# Nanobody design against an antibiotic biosynthesis monooxygenase

Target, an antibiotic biosynthesis monooxygenase from Pseudomonadota: MKTPVLVFASFHPKQGKEEDVKDILMEMVVPSRAERGNLIYEFCEQVGTKNKEKIYHLIEKYEDKSALDQHKISNHYTNYRKNIEALLSRPIGVTDLKEIR

Starting nanobody, numbered sequentially along the chain: QVQLQESGGGLVMTGGSLRLSCAVSGRTRSVLIMAWFRQAPGKEREFVSGMAWYGDMTYSADSVKDRFTISRDKTKNTVYLQMNSLKPEDTAVYYCAADLKGYWELITDPSTYDYWGQGTQVTVSS

This is the structural model for those sequences.
Amino acid sequence: MKTPVLVFASFHPKQGKEEDVKDILMEMVVPSRAERGNLIYEFCEQVGTKNKEKIYHLIEKYEDKSALDQHKISNHYTNYRKNIEALLSRPIGVTDLKEIR
Amino acid sequence: QVQLQESGGGLVMTGGSLRLSCAVSGRTRSVLIMAWFRQAPGKEREFVSGMAWYGDMTYSADSVKDRFTISRDKTKNTVYLQMNSLKPEDTAVYYCAADLKGYWELITDPSTYDYWGQGTQVTVSS
């Protein structure tokens, strides 16, 4: 029996690195969605931020924890994590979620 | 809001080569998958080759995979189709298409593509 796992991730680019962060995250979309166990992978920009700050989010859903684990060992995941950290003003915000309904 | 313009078609002898180009303009950062399709007279439009705009994923139809190569140059916002060892059955109008949704499993389905070019004629003669 598969128990879906949801993940909400947030990215705060350093000033002047917004497009570099966006490009790295754009490279994740197609290969992540192509994973057998991925159900949702949406790349979003937050609206209504103070001082027009750019904040990005990923909304992710996997069919079970094993599918999420496979995502985290993929080449595209490893590459994105290695390249994105120096471009952020704070660590990636990650919130694991379960559906109530 | 995405415009596509093909070029590079023409007349070529069997065994020859052509390189098609597709210039992408407008909201180019919204494009996730690019593909080439072709349509011969009296036939349905068929998938030729496609690729993720971001990253290195590509896929080609079995009938062309050893002869055609898709590529892109993001600095020029251009997608290419290198066609080698051309045969008379490759004669068709070739179309460039753009998909903004990014679902790889749908890459061969023409109905999923949001924007299309006007097409460029490729004619392969004996």
């Amino acid at each position: 029996m598969k128990t879906p796992v949801l993940v909400f991730a947030s990215f705060h680019p350093k000033q002047g690195k917004e497009e570099d962060v966006k490009d790295i995250l754009m490279e994740m979309v197609v290969p992540s969605r192509a994973e057998r166990g991925n159900l949702i992978y949406e790349f979003c920009e937050q609206v209504g931020t103070k001082n027009k700050e750019k904040i990005y989010h990923l909304i992710e859903k996997y069919e079970d924890k094993s599918a999420l684990d496979q995502h985290k060992i993929s080449n595209h995941y490893t590459n994105y994590r290695k390249n994105i950290e120096a471009l952020l003003s704070r660590p990636i915000g990650v919130t694991d979620l379960k559906e109530i309904r | 809001q995405v415009q596509l313009q093909e070029s590079g078609g023409g007349l070529v002898m069997t065994g020859g080569s052509l390189r098609l180009s597709c210039a992408v303009s407008g909201r180019t950062r919204s494009v996730l998958i690019m593909a080439w399709f072709r349509q011969a007279p009296g036939k349905e439009r068929e998938f030729v080759s496609g690729m993720a705009w971001y990253g290195d994923m590509t896929y080609s139809a079995d009938s062309v995979k050893d002869r055609f190569t898709i590529s892109r140059d993001k600095t020029k916002n251009t997608v290419y189709l290198q066609m080698n060892s051309l045969k008379p059955e490759d004669t068709a109008v070739y179309y460039c298409a753009a998909d903004l949704k990014g679902y790889w499993e749908l890459i061969t389905d023409p109905s999923t593509y949001d924007y299309w070019g006007q097409g460029t004629q490729v004619t392969v003669s004996s």

All structures and binding effects described here were computed, not measured.

Variant 1. Note on Ala52Pro: predicted binding went down. Ala52, in the binder's CDR2, had rested against Val30 on a target helix, and with proline the nanobody could not be placed confidently on the target. Proline adds a ring, restricts the backbone and removes an amide hydrogen, any of which may have disturbed a close fit. The starting sequence remained the working design.

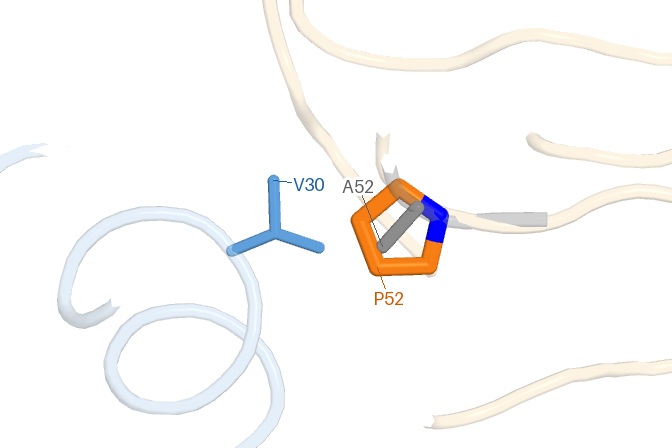
Ala52Pro beside target Val30, with the old side chain in gray, the new one in orange and target residues in blue. Only one of the repeated predictions is pictured each time, with dashes for its possible hydrogen bonds; some don't hold up in repeat predictions, and the text doesn't count them.

Variant 2. Against the target, the Leu32Tyr variant was predicted to perform far worse than the working design. Leu32, in CDR1, had only grazed the target's Met26, Val29 and Val30, and tyrosine left no dependable binding arrangement. A larger residue might have tightened such loose contacts, but the rigid ring and its polar hydroxyl probably did not fit beside this hydrophobic patch. Leucine stayed.

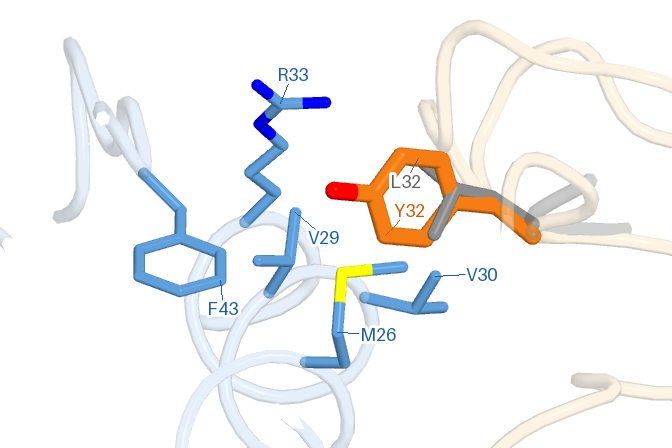
Leu32Tyr with target Met26, Val29, Val30, Arg33 and Phe43.

Variant 3. Gly102Tyr was worth a look, because it severely impaired predicted binding. Gly102, in CDR3, had lightly brushed target Val30 and Arg33, whereas the tyrosine variant had no reliable placement. Glycine lets a loop approach a surface closely and take backbone angles that other residues resist, so its faint contacts need not have meant spare room. The change was dropped.

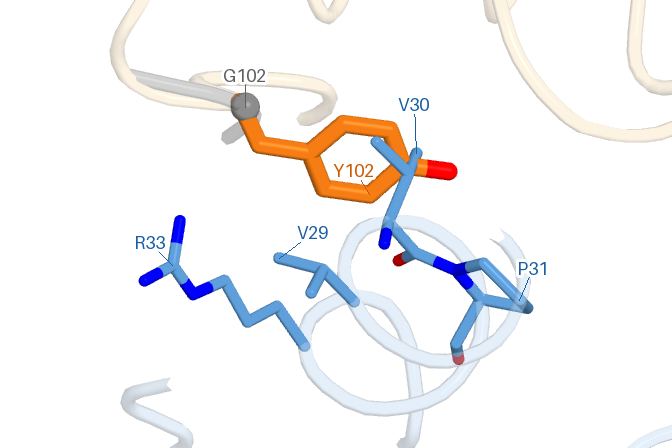
Gly102Tyr laid onto the earlier design's pose, with target Val29, Val30, Pro31 and Arg33.

Variant 4. Asp109Asn on the target: probable improvement in the modelled binding. This CDR3 position made no lasting contact with the target as either aspartate or asparagine, so direct contacts did not explain the gain. The change removed a negative charge while keeping nearly the same shape, which may have influenced the loop or eased the approach to a helix bearing the target's Asp23 and Glu27. Asp109Asn entered the working design.

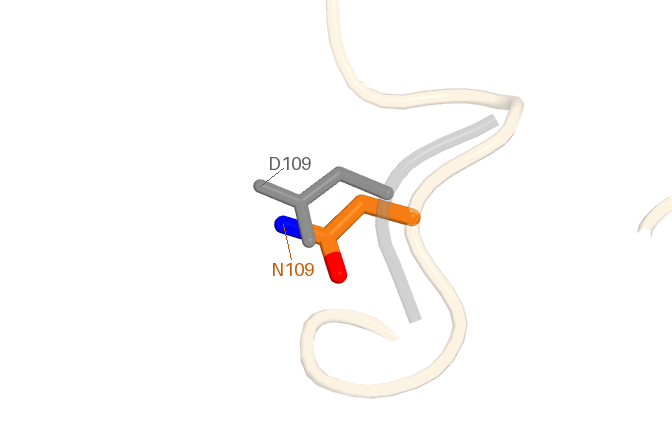
Asp109Asn, with no target residue near enough to be drawn.

Variant 5. Predicted binding affinity following Gly102Leu turned out much lower. Glycine's light touch on target Val30 and Arg33 again gave way to an uncertain arrangement. Leucine is smaller and more flexible than tyrosine and should suit a valine neighbor chemically. That both failed suggested a problem of space or backbone shape at this position, and glycine was retained.

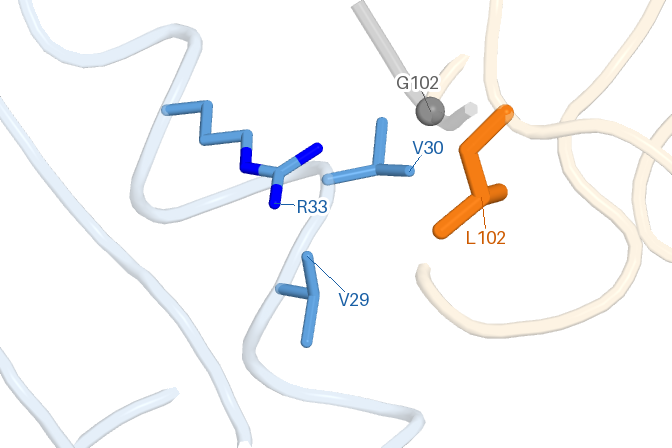
Gly102Leu with target Val29, Val30 and Arg33.

Variant 6. Put simply, Tyr54Glu was expected to make this binder stick to the target far less tightly. The ring of Tyr54, in CDR2, had lain against target Met26 and Glu27, and without it the complex could not be modelled with confidence. Glutamate gave up a broad packing surface and would have brought a negative charge toward the target's Glu27 and nearby Asp23. Either could have accounted for the loss, and tyrosine stayed.

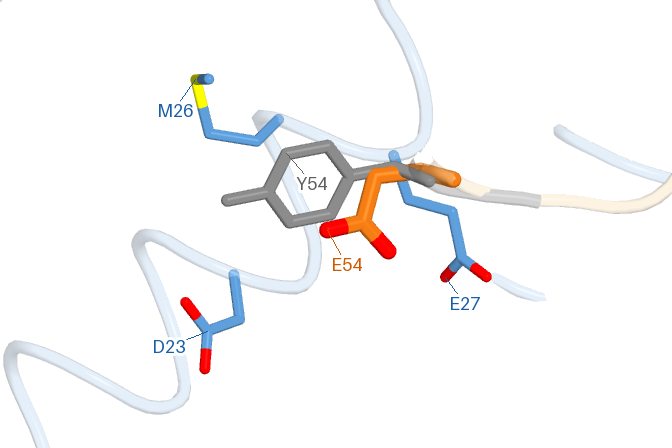
Tyr54Glu with target Asp23, Met26 and Glu27.

Variant 7. Note on Tyr54Phe + Gly55Arg + Tyr103His: predicted binding went down sharply. In the working design, Tyr54 covered target Met26 and Glu27, Gly55 skimmed Glu27, and Tyr103 in CDR3 leaned on Arg33. The variant had no trustworthy placement. Phenylalanine kept the ring and arginine might have paired with Glu27, but the set also removed a hydroxyl, replaced a loop glycine and shrank the ring next to Arg33. No single change could be blamed, and none was kept.

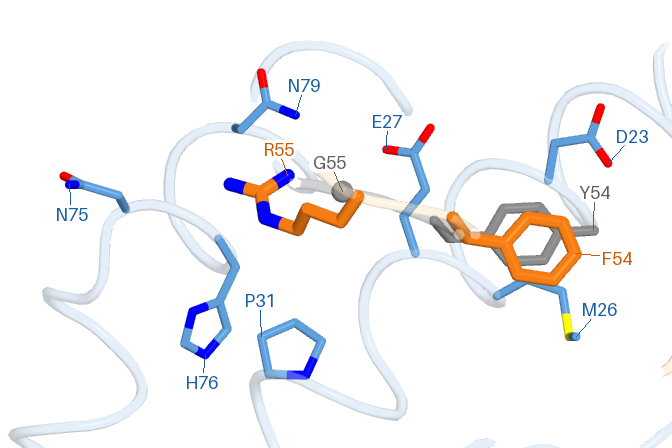
Tyr54Phe + Gly55Arg with target Asp23, Met26, Glu27, Pro31, Asn75, His76 and Asn79.

Variant 8. Against the target, the Arg29Tyr + Leu32Ser + Tyr103Phe variant fared far worse in the predictions than the working design. The binder's Arg29, in CDR1, had formed a salt bridge with target Glu19, Leu32 had by now settled against Met26, and Tyr103 had met Arg33. No convincing complex emerged after the changes. Tyrosine could not reproduce the charge pair, serine offered little hydrophobic surface, and phenylalanine lacked the hydroxyl. Their separate costs were unknown, and the set was discarded.

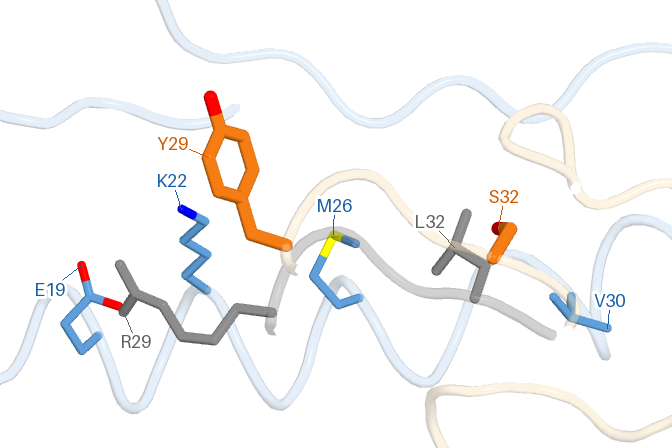
Arg29Tyr + Leu32Ser with target Glu19, Lys22, Met26 and Val30.

Variant 9. Leu32Ile + Met57Gly + Trp104Phe merited a look, because it greatly weakened the computed binding. Leu32 had contacted target Met26, Met57 in CDR2 had spanned Val30 and Pro31, and Trp104 in CDR3 had pressed on Val30. The variant's position on the target was unresolved. Removing the methionine side chain and shrinking the tryptophan plausibly stripped cover from Val30, although isoleucine's branching could also have mattered. The working design kept its original residues here.

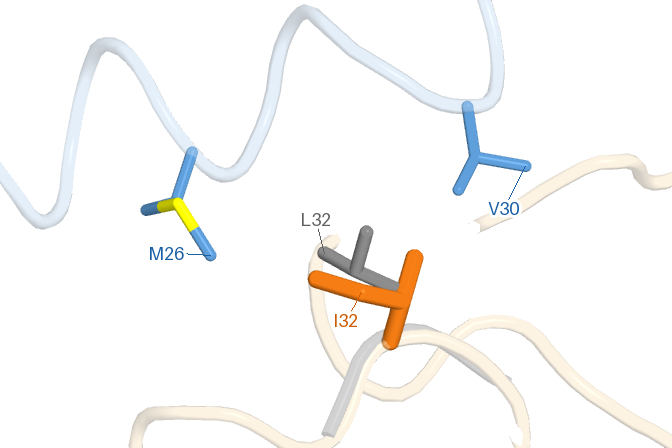
Leu32Ile laid onto the earlier design's pose, with target Met26 and Val30.

Variant 10. Arg29Leu + Tyr54Val + Lys101Thr on the target: probable severe impairment of modelled binding. The old residues had supplied the salt bridge to target Glu19, the ring against Met26 and Glu27, and, from Lys101 in CDR3, a backbone hydrogen bond with Arg33. The new ones gave no reliable binding mode. Valine's short reach made position 54 a reasonable suspect, but the loss of positive charge or a reshaped CDR3 could have contributed. The set was not carried forward.

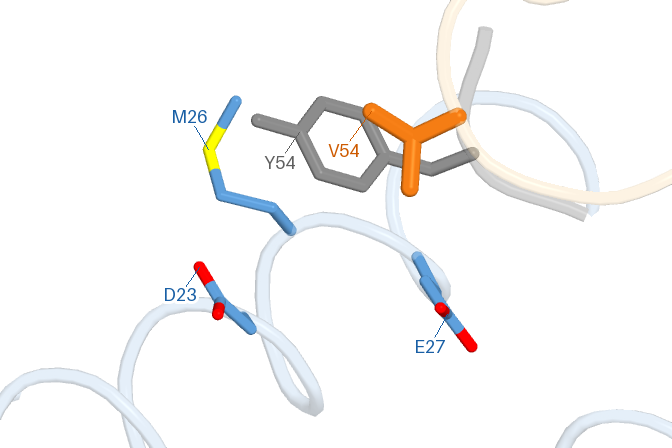
Tyr54Val with target Asp23, Met26 and Glu27.

Variant 11. Computed binding affinity following Ala52Phe turned out far lower. Alanine's contact with target Val30 gave way to an ill-defined complex. Together with the proline result, this suggested that the methyl group already filled the available space, and that a phenyl ring would hold the surfaces apart however well it matched valine chemically. Alanine stayed.

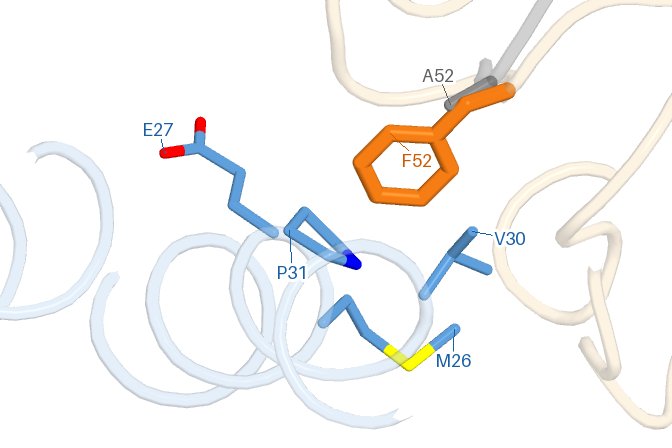
Ala52Phe with target Met26, Glu27, Val30 and Pro31.

Variant 12. Put simply, Arg29Ser was predicted to make this binder stick to the target more tightly. The salt bridge to target Glu19 disappeared, and serine made only glancing contact with Lys22 and Met26. Those contacts hardly explained the gain. Exposed salt bridges often contribute little because water competes for both charges, and arginine may also have sat unfavorably near the target's Lys22. The result showed that the bridge was dispensable, so its loss alone was unlikely to have explained variants 8 and 10. Arg29Ser joined Asp109Asn in the working design.

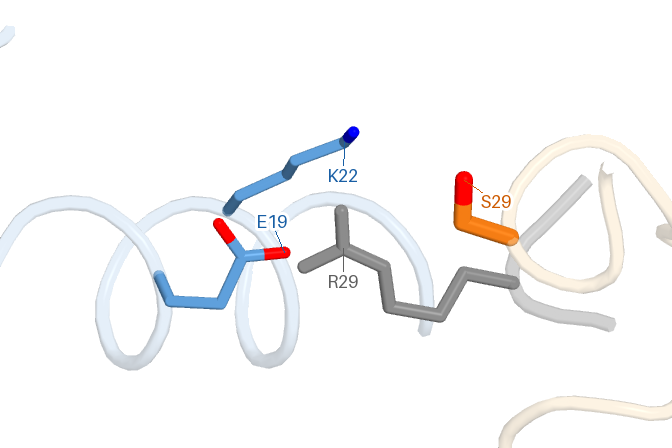
Arg29Ser with target Glu19 and Lys22.

Variant 13. Note on Val31Ile: predicted binding stayed roughly put. Neither residue at this CDR1 position held a steady contact with the target. Isoleucine added a single carbon while keeping valine's branching and hydrophobic character, and apparently had nothing new to reach. The working design kept valine.

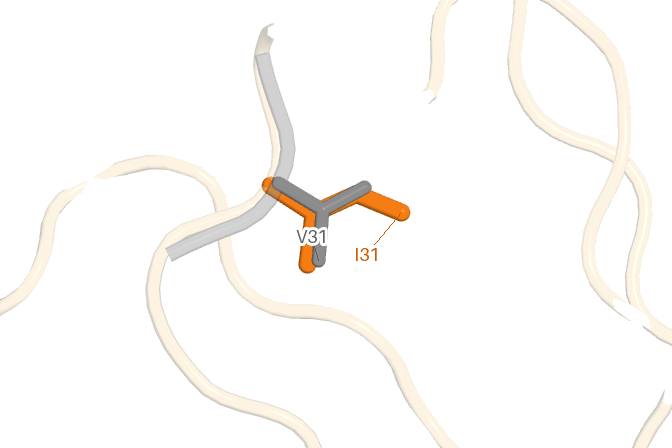
Val31Ile, with no target residue within drawing range.

Variant 14. Against the target, the Lys101Arg variant performed about on par with the working design in the predictions. Arginine preserved both the positive charge and the backbone hydrogen bond with target Arg33, consistent with an interaction that depended more on loop position than on the side chain's tip. Elsewhere, the binder's Leu32 stopped packing against target Met26, at no evident net cost. Lysine was retained.

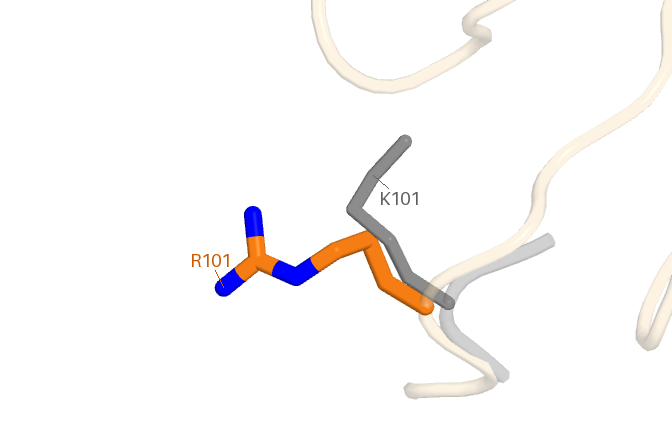
Lys101Arg, with no target residue close enough to appear.

Variant 15. Met34Ile + Asp56Thr + Ile107Leu deserved a look, because it improved predicted binding. These binder positions, in CDR1, CDR2 and CDR3 respectively, had no persistent target contact before or after, and the packing of Leu32 against target Met26 was lost. The contacts therefore left the gain unexplained. The hydrophobic swaps may have adjusted how the loops were supported, and Asp56Thr removed another negative charge, but none was tested alone. All were taken into the working design.

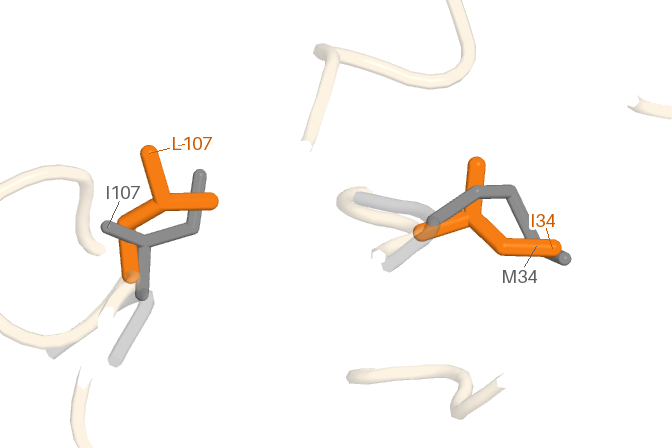
Met34Ile + Ile107Leu, with no target residue near enough to be shown.

Variant 16. Ser29Arg + Tyr54Asp + Gly55Asp on the target: probable heavy loss of modelled binding. Ser29 had just reached target Met26, Tyr54 had lain over Met26 and Glu27, and Gly55 had brushed Glu27. The variant could not be positioned with any certainty. Arginine had been compatible with a defined complex in earlier designs, so suspicion fell more on the aspartates, which removed the ring and added negative charge near target Asp23 and Glu27. This echoed Tyr54Glu without isolating a cause, and the set was dropped.

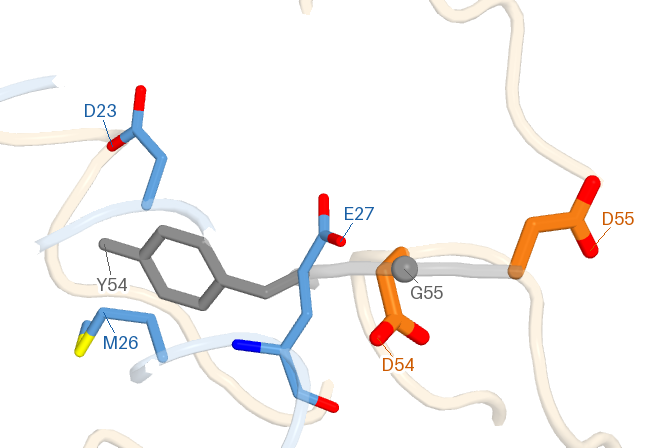
Tyr54Asp + Gly55Asp with target Asp23, Met26 and Glu27.

The best design overall was variant 15, carrying Arg29Ser + Met34Ile + Asp56Thr + Ile107Leu + Asp109Asn. It was predicted to bind far better than the starting nanobody, although confidence in its modelled interface was only moderate.

Final sequence: QVQLQESGGGLVMTGGSLRLSCAVSGRTSSVLIIAWFRQAPGKEREFVSGMAWYGTMTYSADSVKDRFTISRDKTKNTVYLQMNSLKPEDTAVYYCAADLKGYWELLTNPSTYDYWGQGTQVTVSS

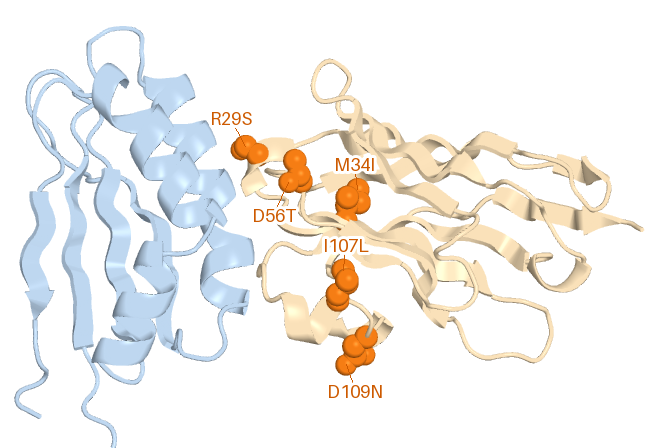
The whole final complex, with the target in pale blue, the binder in pale orange and side chains that differ from the start as orange spheres.

The predictions favored a close hydrophobic fit around the target's Val30, carried by the binder's small Ala52 and larger Met57 and Trp104, with Met57 also reaching target Pro31. On either side, Tyr54 laid an aromatic ring over target Met26 and Glu27, while Tyr103 and the backbone hydrogen bond at position 101 engaged target Arg33. Lysine and arginine both served at 101. Met57, Tyr103 and Trp104 were changed only in combinations, so the case for each rested mainly on its contacts.

Outside that core, the predictions favored serine over arginine at binder position 29 and asparagine over aspartate at 109, with no need for a salt bridge to target Glu19. They argued against enlarging Ala52 or Gly102, putting tyrosine at 32, or trading Tyr54 for an acidic residue. The favored binder kept its central contacts intact and made modest changes at the rim and away from the interface.